The target is a transposase from Bacillales.

Target sequence: ISDAHSGLIKSIKSQFIDSSWQRCTFHFLKNIVEKFPKKNSKEARMLLKSIFQAPTYRHAVQLKDEFIAQYESNPKYVEAIKILDEGFEDASQFYRFPA

Starting antibody Fv: VH: QVQLQESGPGLVKPSETLSLTCSVSGASVDDDRWIWIRQPAGKGLEWIGRFSGSVMIVYNPSLRSRVTMSVDTSKNQFSLKLTSVTAADTAVYYCARVLVRRGRALPIDYWGQGTLVTVSS VL: DIQMTQSPATLSASVGDRVSITCRASQSEYYPVAWYQQKPGKAPKLLIYKTSNLQSGVPSRFSGSGSGSEFTLTISSLQPDDFAIYYCQQGSILSSTFGQGTKVEIK

Backbone model:
Amino acid sequence: ISDAHSGLIKSIKSQFIDSSWQRCTFHFLKNIVEKFPKKNSKEARMLLKSIFQAPTYRHAVQLKDEFIAQYESNPKYVEAIKILDEGFEDASQFYRFPA
Amino acid sequence: QVQLQESGPGLVKPSETLSLTCSVSGASVDDDRWIWIRQPAGKGLEWIGRFSGSVMIVYNPSLRSRVTMSVDTSKNQFSLKLTSVTAADTAVYYCARVLVRRGRALPIDYWGQGTLVTVSS
Amino acid sequence: DIQMTQSPATLSASVGDRVSITCRASQSEYYPVAWYQQKPGKAPKLLIYKTSNLQSGVPSRFSGSGSGSEFTLTISSLQPDDFAIYYCQQGSILSSTFGQGTKVEIK
Repeated sequence: ISDAHSGLIKSIKSQFIDSSWQRCTFHFLKNIVEKFPKKNSKEARMLLKSIFQAPTYRHAVQLKDEFIAQYESNPKYVEAIKILDEGFEDASQFYRFPA
Repeated sequence: QVQLQESGPGLVKPSETLSLTCSVSGASVDDDRWIWIRQPAGKGLEWIGRFSGSVMIVYNPSLRSRVTMSVDTSKNQFSLKLTSVTAADTAVYYCARVLVRRGRALPIDYWGQGTLVTVSS
Repeated sequence: DIQMTQSPATLSASVGDRVSITCRASQSEYYPVAWYQQKPGKAPKLLIYKTSNLQSGVPSRFSGSGSGSEFTLTISSLQPDDFAIYYCQQGSILSSTFGQGTKVEIK
């Protein structure tokens, strides 16, 4: 019965896509954190993580811009900000899908 | 042009709650960051609390137990409540905008005119 | 919990003088610093953002410098309009601490 199989396949694909987005976001954040200073970066890690915990894309963009505005003057964060800036749109694609 | 205006009672009795509202025009309270700052007569500036988007509010630790901030996007306003006031809370209260823009850091670029709140019996 | 310490507390100078105000952060971090001017009965006015950049409409005799934990506001040729109280402030998401202020007055 094609509708039942199609529904099952869509459910599996939906779960896989969601897991794939979580994995992509995790790796993206990990790559950024790897460029943080070894010491005294707990605040930056907390603020970075909060970006993708935002309820909407617009709020995520606002938190990202605030993070960049705070840390862009610190030479220890230049590489981290580059990765964040270049990869943010790809890492935030899950906001485009309805809940 | 962004404009901010404080409103609320100028006189508050000791132990009661100070309530102020900031009305914003020329910008949306959803788009930037908003801060309350106070200045006792002849003294320096003390930040009270600020928004970081609609998802995070940061309070000055010295006031955190007594302060609450909120936003009303439909009226384009944000508000301050300070509980259990004493004479030490007498000050000019300012609302202001923290500009969040790359290359600008986090300056306070627009200030309200300030409103004096006196705590007295 | 960054504290900002300004010096001097009061600065007496003549029109035309070069004056400098120092602001020191309690922690050695690279957070941006802003400078504000406040005249009696008025709200503060932004002069300098991100340590060294002039806000639109601010005269070029104002300049800012510094890095790490020490920052300076300089007025290259003091004008009558410059007698005011000046504040530094660190622009941080988790803290918005102001220095205690420096009053610049005519000698």

All structures and outcomes here are model predictions, and none has been tested in an experiment.

## Round 1: Heavy R102K, light S92Y

What happens with heavy R102K and light S92Y, numbering each chain sequentially? In the parent, the best design so far, heavy R102 rests against target I68 and forms a salt bridge with target D85, while light S92 grazes target Q70.

The pair ranks far worse, with no reliable binding pose. Lysine may fail to reproduce arginine's contacts, or tyrosine may be too bulky.

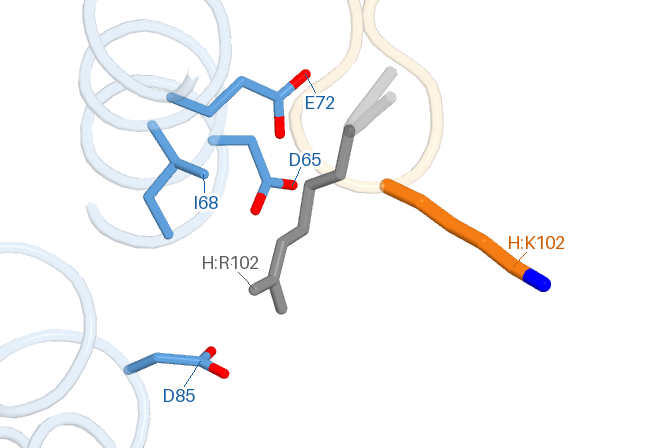
Heavy R102K near target D65, I68, E72 and D85, with the old side chain gray, the new one orange and target residues blue. Dashes in these pictures mark polar contacts in a single prediction; the text counts only contacts that most of the models share.

## Round 2: Heavy S52N, light L94I

How do heavy S52N and light L94I fare? The serine hydrogen-bonds to target E66, and the leucine lies against target E43 and M46.

The calculation disfavors them. Asparagine only brushes target L63 and E66, isoleucine loses target M46, and heavy R33 and V100 let go of target Q62 and D65, respectively. Small differences in shape seem to unsettle the surrounding fit.

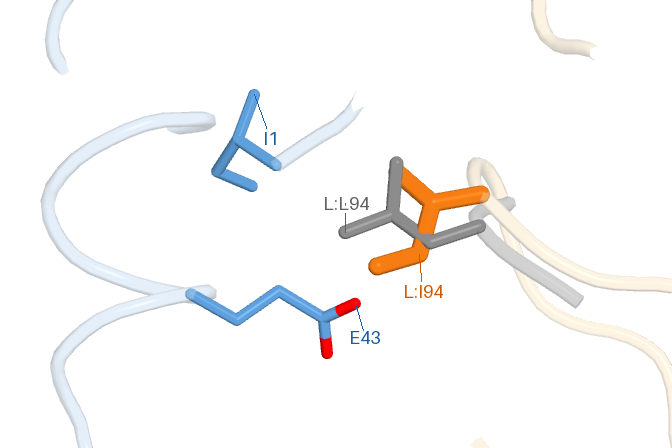
Light L94I near target I1 and E43, with the old binder overlaid on the new pose.

## Round 3: Heavy G103R, light L94M

Do the longer side chains of heavy G103R and light L94M help? The glycine backbone hydrogen-bonds to target E72, while the leucine meets target E43 and M46.

This variant ranks lower than the parent. The new residues keep the same contacts, which leaves the drop unexplained.

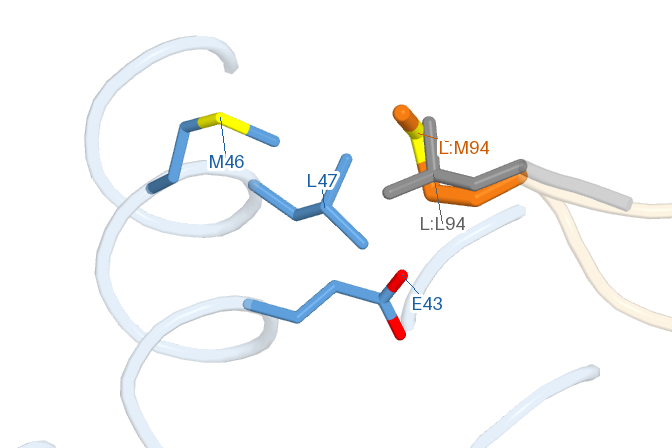
Light L94M beside target E43, M46 and L47.

## Round 4: Heavy R101I, light P32L

What about heavy R101I with light P32L? The arginine only skims target A69, and the proline target Q70.

The result is strongly disfavored by the calculation, and no dependable pose emerges. With so little direct contact to lose, the cause may be altered loop shape.

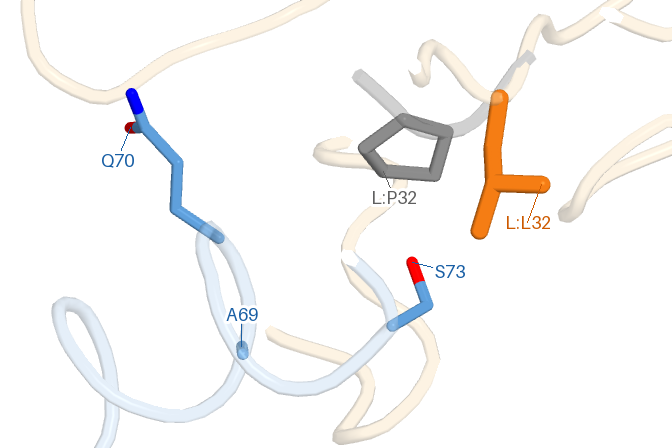
Light P32L near target A69, Q70 and S73.

## Round 5: Heavy D31S, light L94K

Does the target suit a more positive binder, with heavy D31S and light L94K? The aspartate forms a salt bridge with target R58, and the leucine touches target E43 and M46.

The design underperforms badly in silico and cannot be placed with confidence. Losing the salt bridge could be responsible, as could putting a charge where leucine packed.

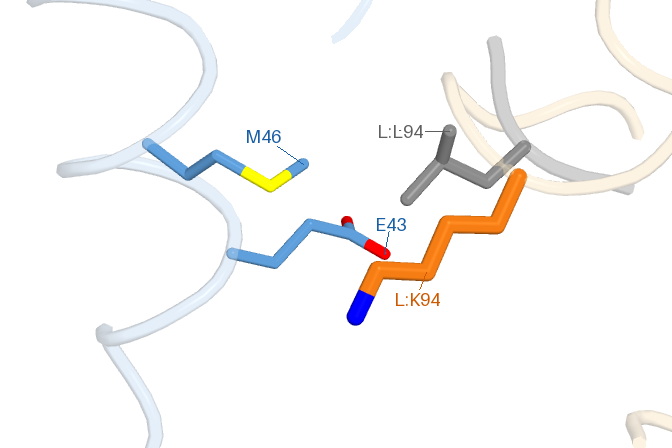
Light L94K near target E43 and M46, with the variant overlaid on the parent's pose.

## Round 6: Heavy D31S and R101L

What if heavy D31S comes with heavy R101L instead? This replaces the partner of target R58 and an arginine that scarcely reaches target A69.

Again the variant ranks far worse, with no trustworthy pose. Suspicion falls on the shared D31S, though heavy R101 was also replaced in round 4.

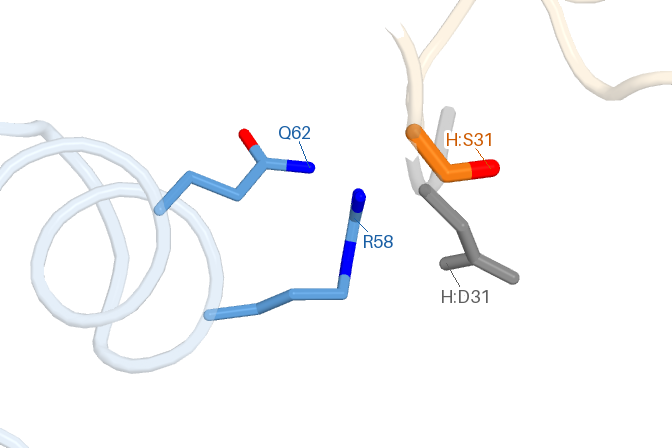
Heavy D31S beside target R58 and Q62.

## Round 7: Heavy D31R, light L94I

What does heavy D31R do alongside light L94I? It reverses the charge facing target R58, while the light change again replaces the leucine on target E43 and M46.

The combination is expected to reduce affinity. The salt bridge disappears, the new arginine merely grazes target Q62, and isoleucine loses target M46. Repulsion from target R58 plausibly contributes.

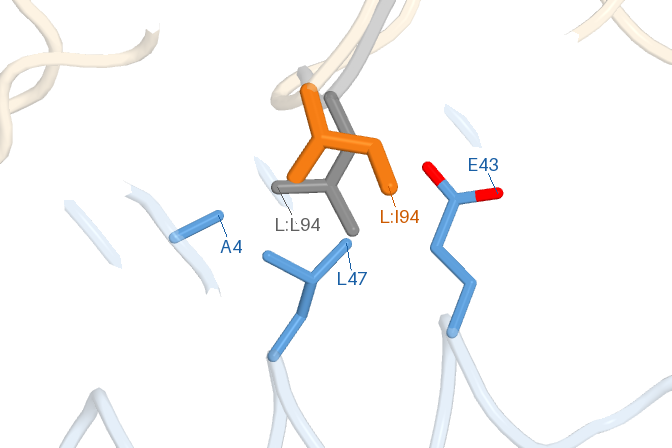
Light L94I near target A4, E43 and L47, with the old binder overlaid on the new pose.

## Round 8: Heavy D32N and L106M

How about heavy D32N with heavy L106M? The aspartate has no steady target contact, and the leucine leans on target Q70.

The pair ranks better and becomes the parent. Asparagine lightly touches target Q62, and methionine stays on target Q70. The contacts explain little, but shedding a negative charge near an acidic helix may help, as may methionine's flexibility.

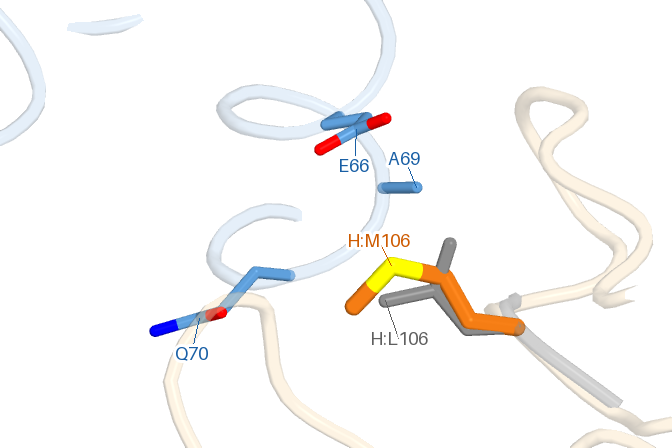
Heavy L106M near target E66, A69 and Q70, with the old binder overlaid on the new pose.

## Round 9: Heavy V100H and R102Y

Is there a place for rings, through heavy V100H and R102Y? The valine sits against target D65 and E66, and the arginine engages target I68 and D85.

The calculation strongly disfavors this variant and finds no convincing pose. Histidine may crowd the helix, and tyrosine cannot form arginine's salt bridge.

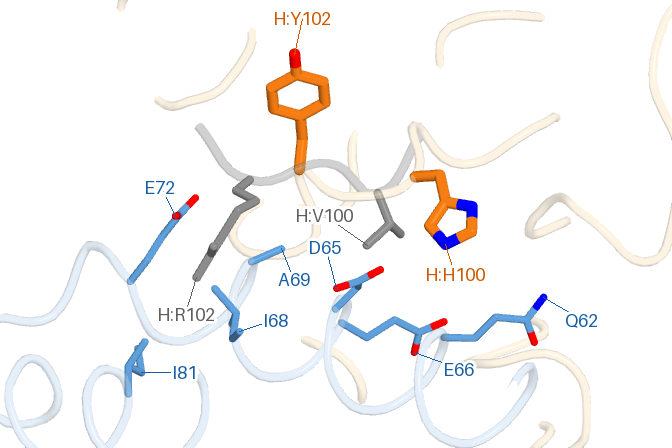
Heavy R102Y and V100H overlaid on the parent's pose, near target Q62, D65, E66, I68, A69, E72 and I81.

## Round 10: Heavy D31E and S52R

What comes of lengthening two polar residues with heavy D31E and S52R? The aspartate pairs with target R58, and the serine hydrogen-bonds to target E66.

The design ranks far lower, and its pose is uncertain. The charges look complementary, so the extra length may be the problem.

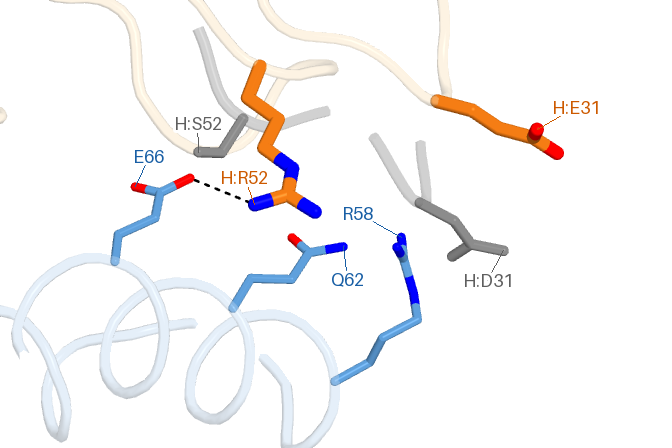
Heavy S52R and D31E with target R58, Q62 and E66.

## Round 11: Heavy R33N and R50Y

Can neutral residues serve, with heavy R33N and R50Y? Each arginine forms a salt bridge with target E66. Heavy R33 also packs against target Q62 and E66 and hydrogen-bonds to the Q62 backbone.

The changes underperform the parent in silico. Hydrogen bonds to target E66 replace the salt bridges, and heavy V100 loses target D65. Target E66 probably prefers to keep a positive partner.

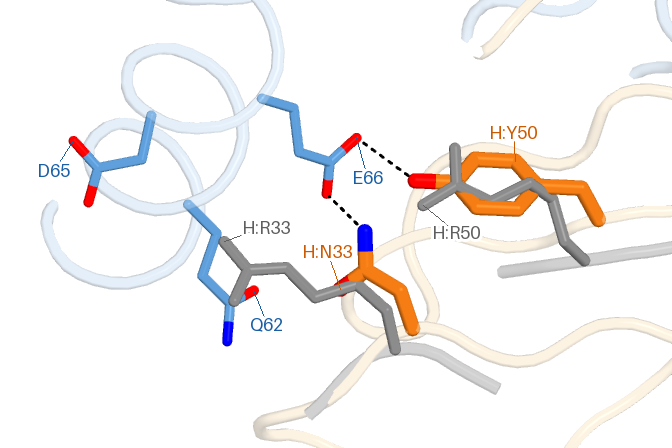
Heavy R33N and R50Y with target Q62, D65 and E66.

## Round 12: Light Y30P and P32T

What if a proline moves along the loop, through light Y30P and P32T? The tyrosine covers target S73, N74 and P75, and in this parent light P32 rests on target S73.

This ranks far worse, without a reliable pose. Proline at light 30 removes a broad aromatic surface and may distort the backbone.

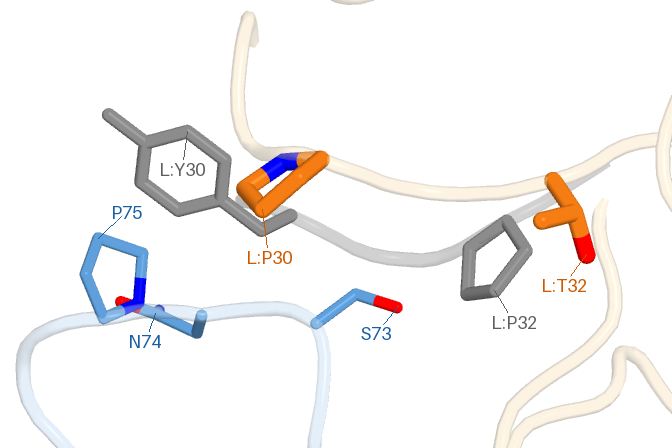
Light Y30P and P32T beside target S73, N74 and P75.

## Round 13: Heavy R33A and M56L

How does heavy R33A fare with heavy M56L? The arginine holds target Q62 and E66, whereas the methionine makes no lasting contact.

The calculation favors the pair, and both changes carry forward. Alanine hardly reaches target E66, but leucine packs against target L63. Heavy N32 takes over from heavy D30 in making a backbone hydrogen bond with target Q62, heavy M106 gains target A69, and light Y31 loses target Q70. New hydrophobic packing may drive the gain, with heavy R50 still there to balance target E66.

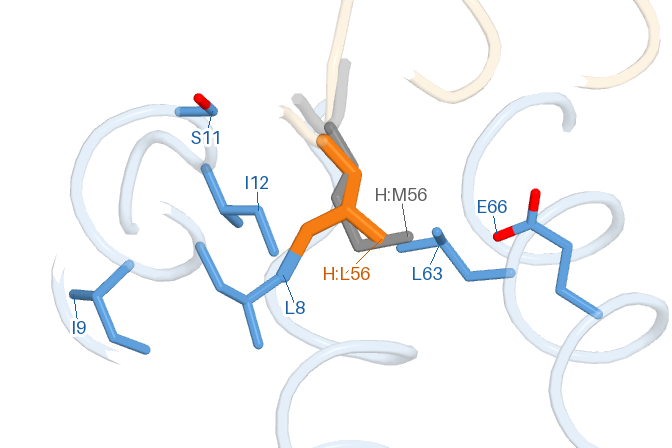
Heavy M56L near target L8, I9, S11, I12, L63 and E66.

## Round 14: Heavy A105M and M106Y

Does more bulk pay, with heavy A105M and M106Y? The alanine brushes target A69, and the methionine spans target E66, A69 and Q70.

The variant is expected to reduce affinity sharply. Yet the new methionine packs against target A69 and Q70, and tyrosine keeps the old packing while hydrogen-bonding to the backbone of target E66 and Q70. These richer contacts do not explain the result, though loop strain is possible.

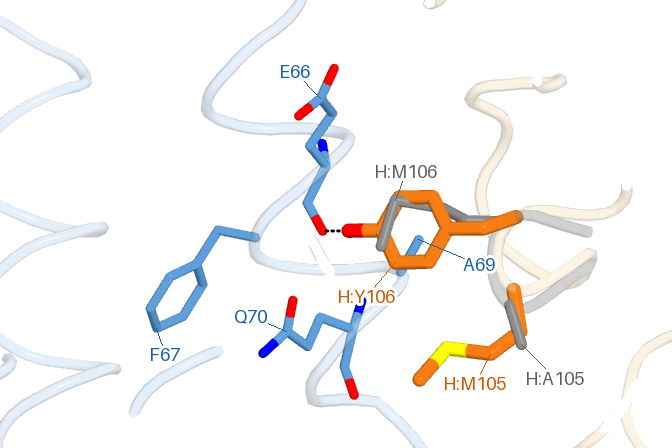
Heavy M106Y and A105M with target E66, F67, A69 and Q70.

## Round 15: Light P32N and S92L

What do light P32N and S92L bring? The proline rests on target S73, and the serine just reaches target Q70.

Together they outperform the parent in silico and are kept. Asparagine hydrogen-bonds to target S73, leucine packs against target Q70, and light Y31 regains its contact there. An amide suits serine's hydroxyl and leucine can cover glutamine's carbon chain, so either change may contribute.

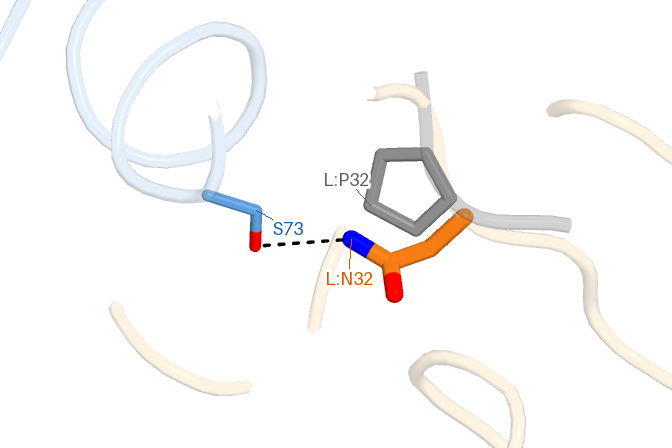
Light P32N beside target S73.

## What this target wants

The best design comes from round 15 and ranks far better than the start. It carries heavy D32N, R33A, M56L and L106M, plus light P32N and S92L.

Final sequence: VH: QVQLQESGPGLVKPSETLSLTCSVSGASVDDNAWIWIRQPAGKGLEWIGRFSGSVLIVYNPSLRSRVTMSVDTSKNQFSLKLTSVTAADTAVYYCARVLVRRGRAMPIDYWGQGTLVTVSS VL: DIQMTQSPATLSASVGDRVSITCRASQSEYYNVAWYQQKPGKAPKLLIYKTSNLQSGVPSRFSGSGSGSEFTLTISSLQPDDFAIYYCQQGLILSSTFGQGTKVEIK

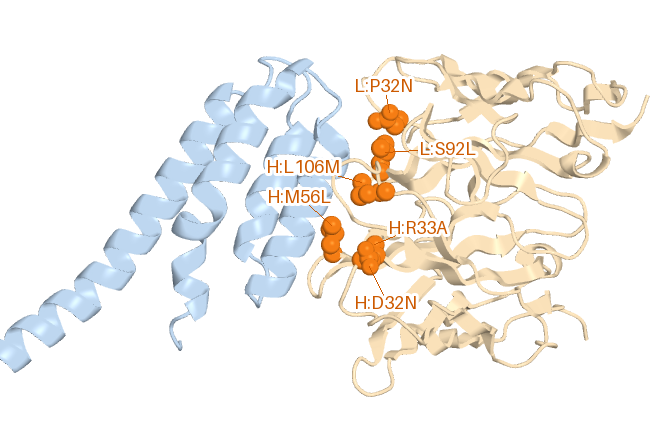
The final complex, with the target pale blue, the binder pale orange and side chains that differ from the start as orange spheres.

The predictions favor keeping charged anchors: heavy D31 for target R58, heavy R50 for target E66, heavy R102 for target D85 and light K50 for target E72. Compact polar residues suit the hydrogen-bonding sites, with heavy N32 at target Q62, heavy S52 at target E66 and light N32 at target S73.

For packing, they favor moderately sized hydrophobic side chains: heavy L56 on target L63, heavy V100 on target D65 and E66, light L94 on target E43 and L47, and heavy M106 with light L92 and I93 around target Q70. Light Y30 and Y31 add aromatic cover.

Because changes came in pairs, individual effects remain uncertain. Still, the predictions argue against replacing heavy D31, R101 or R102 or light Y30 or L94, leaving target E66 without a positive partner, and enlarging heavy 52, 100 or 105. Tyrosine at heavy 106 or light 92 also appears only in strongly disfavored designs.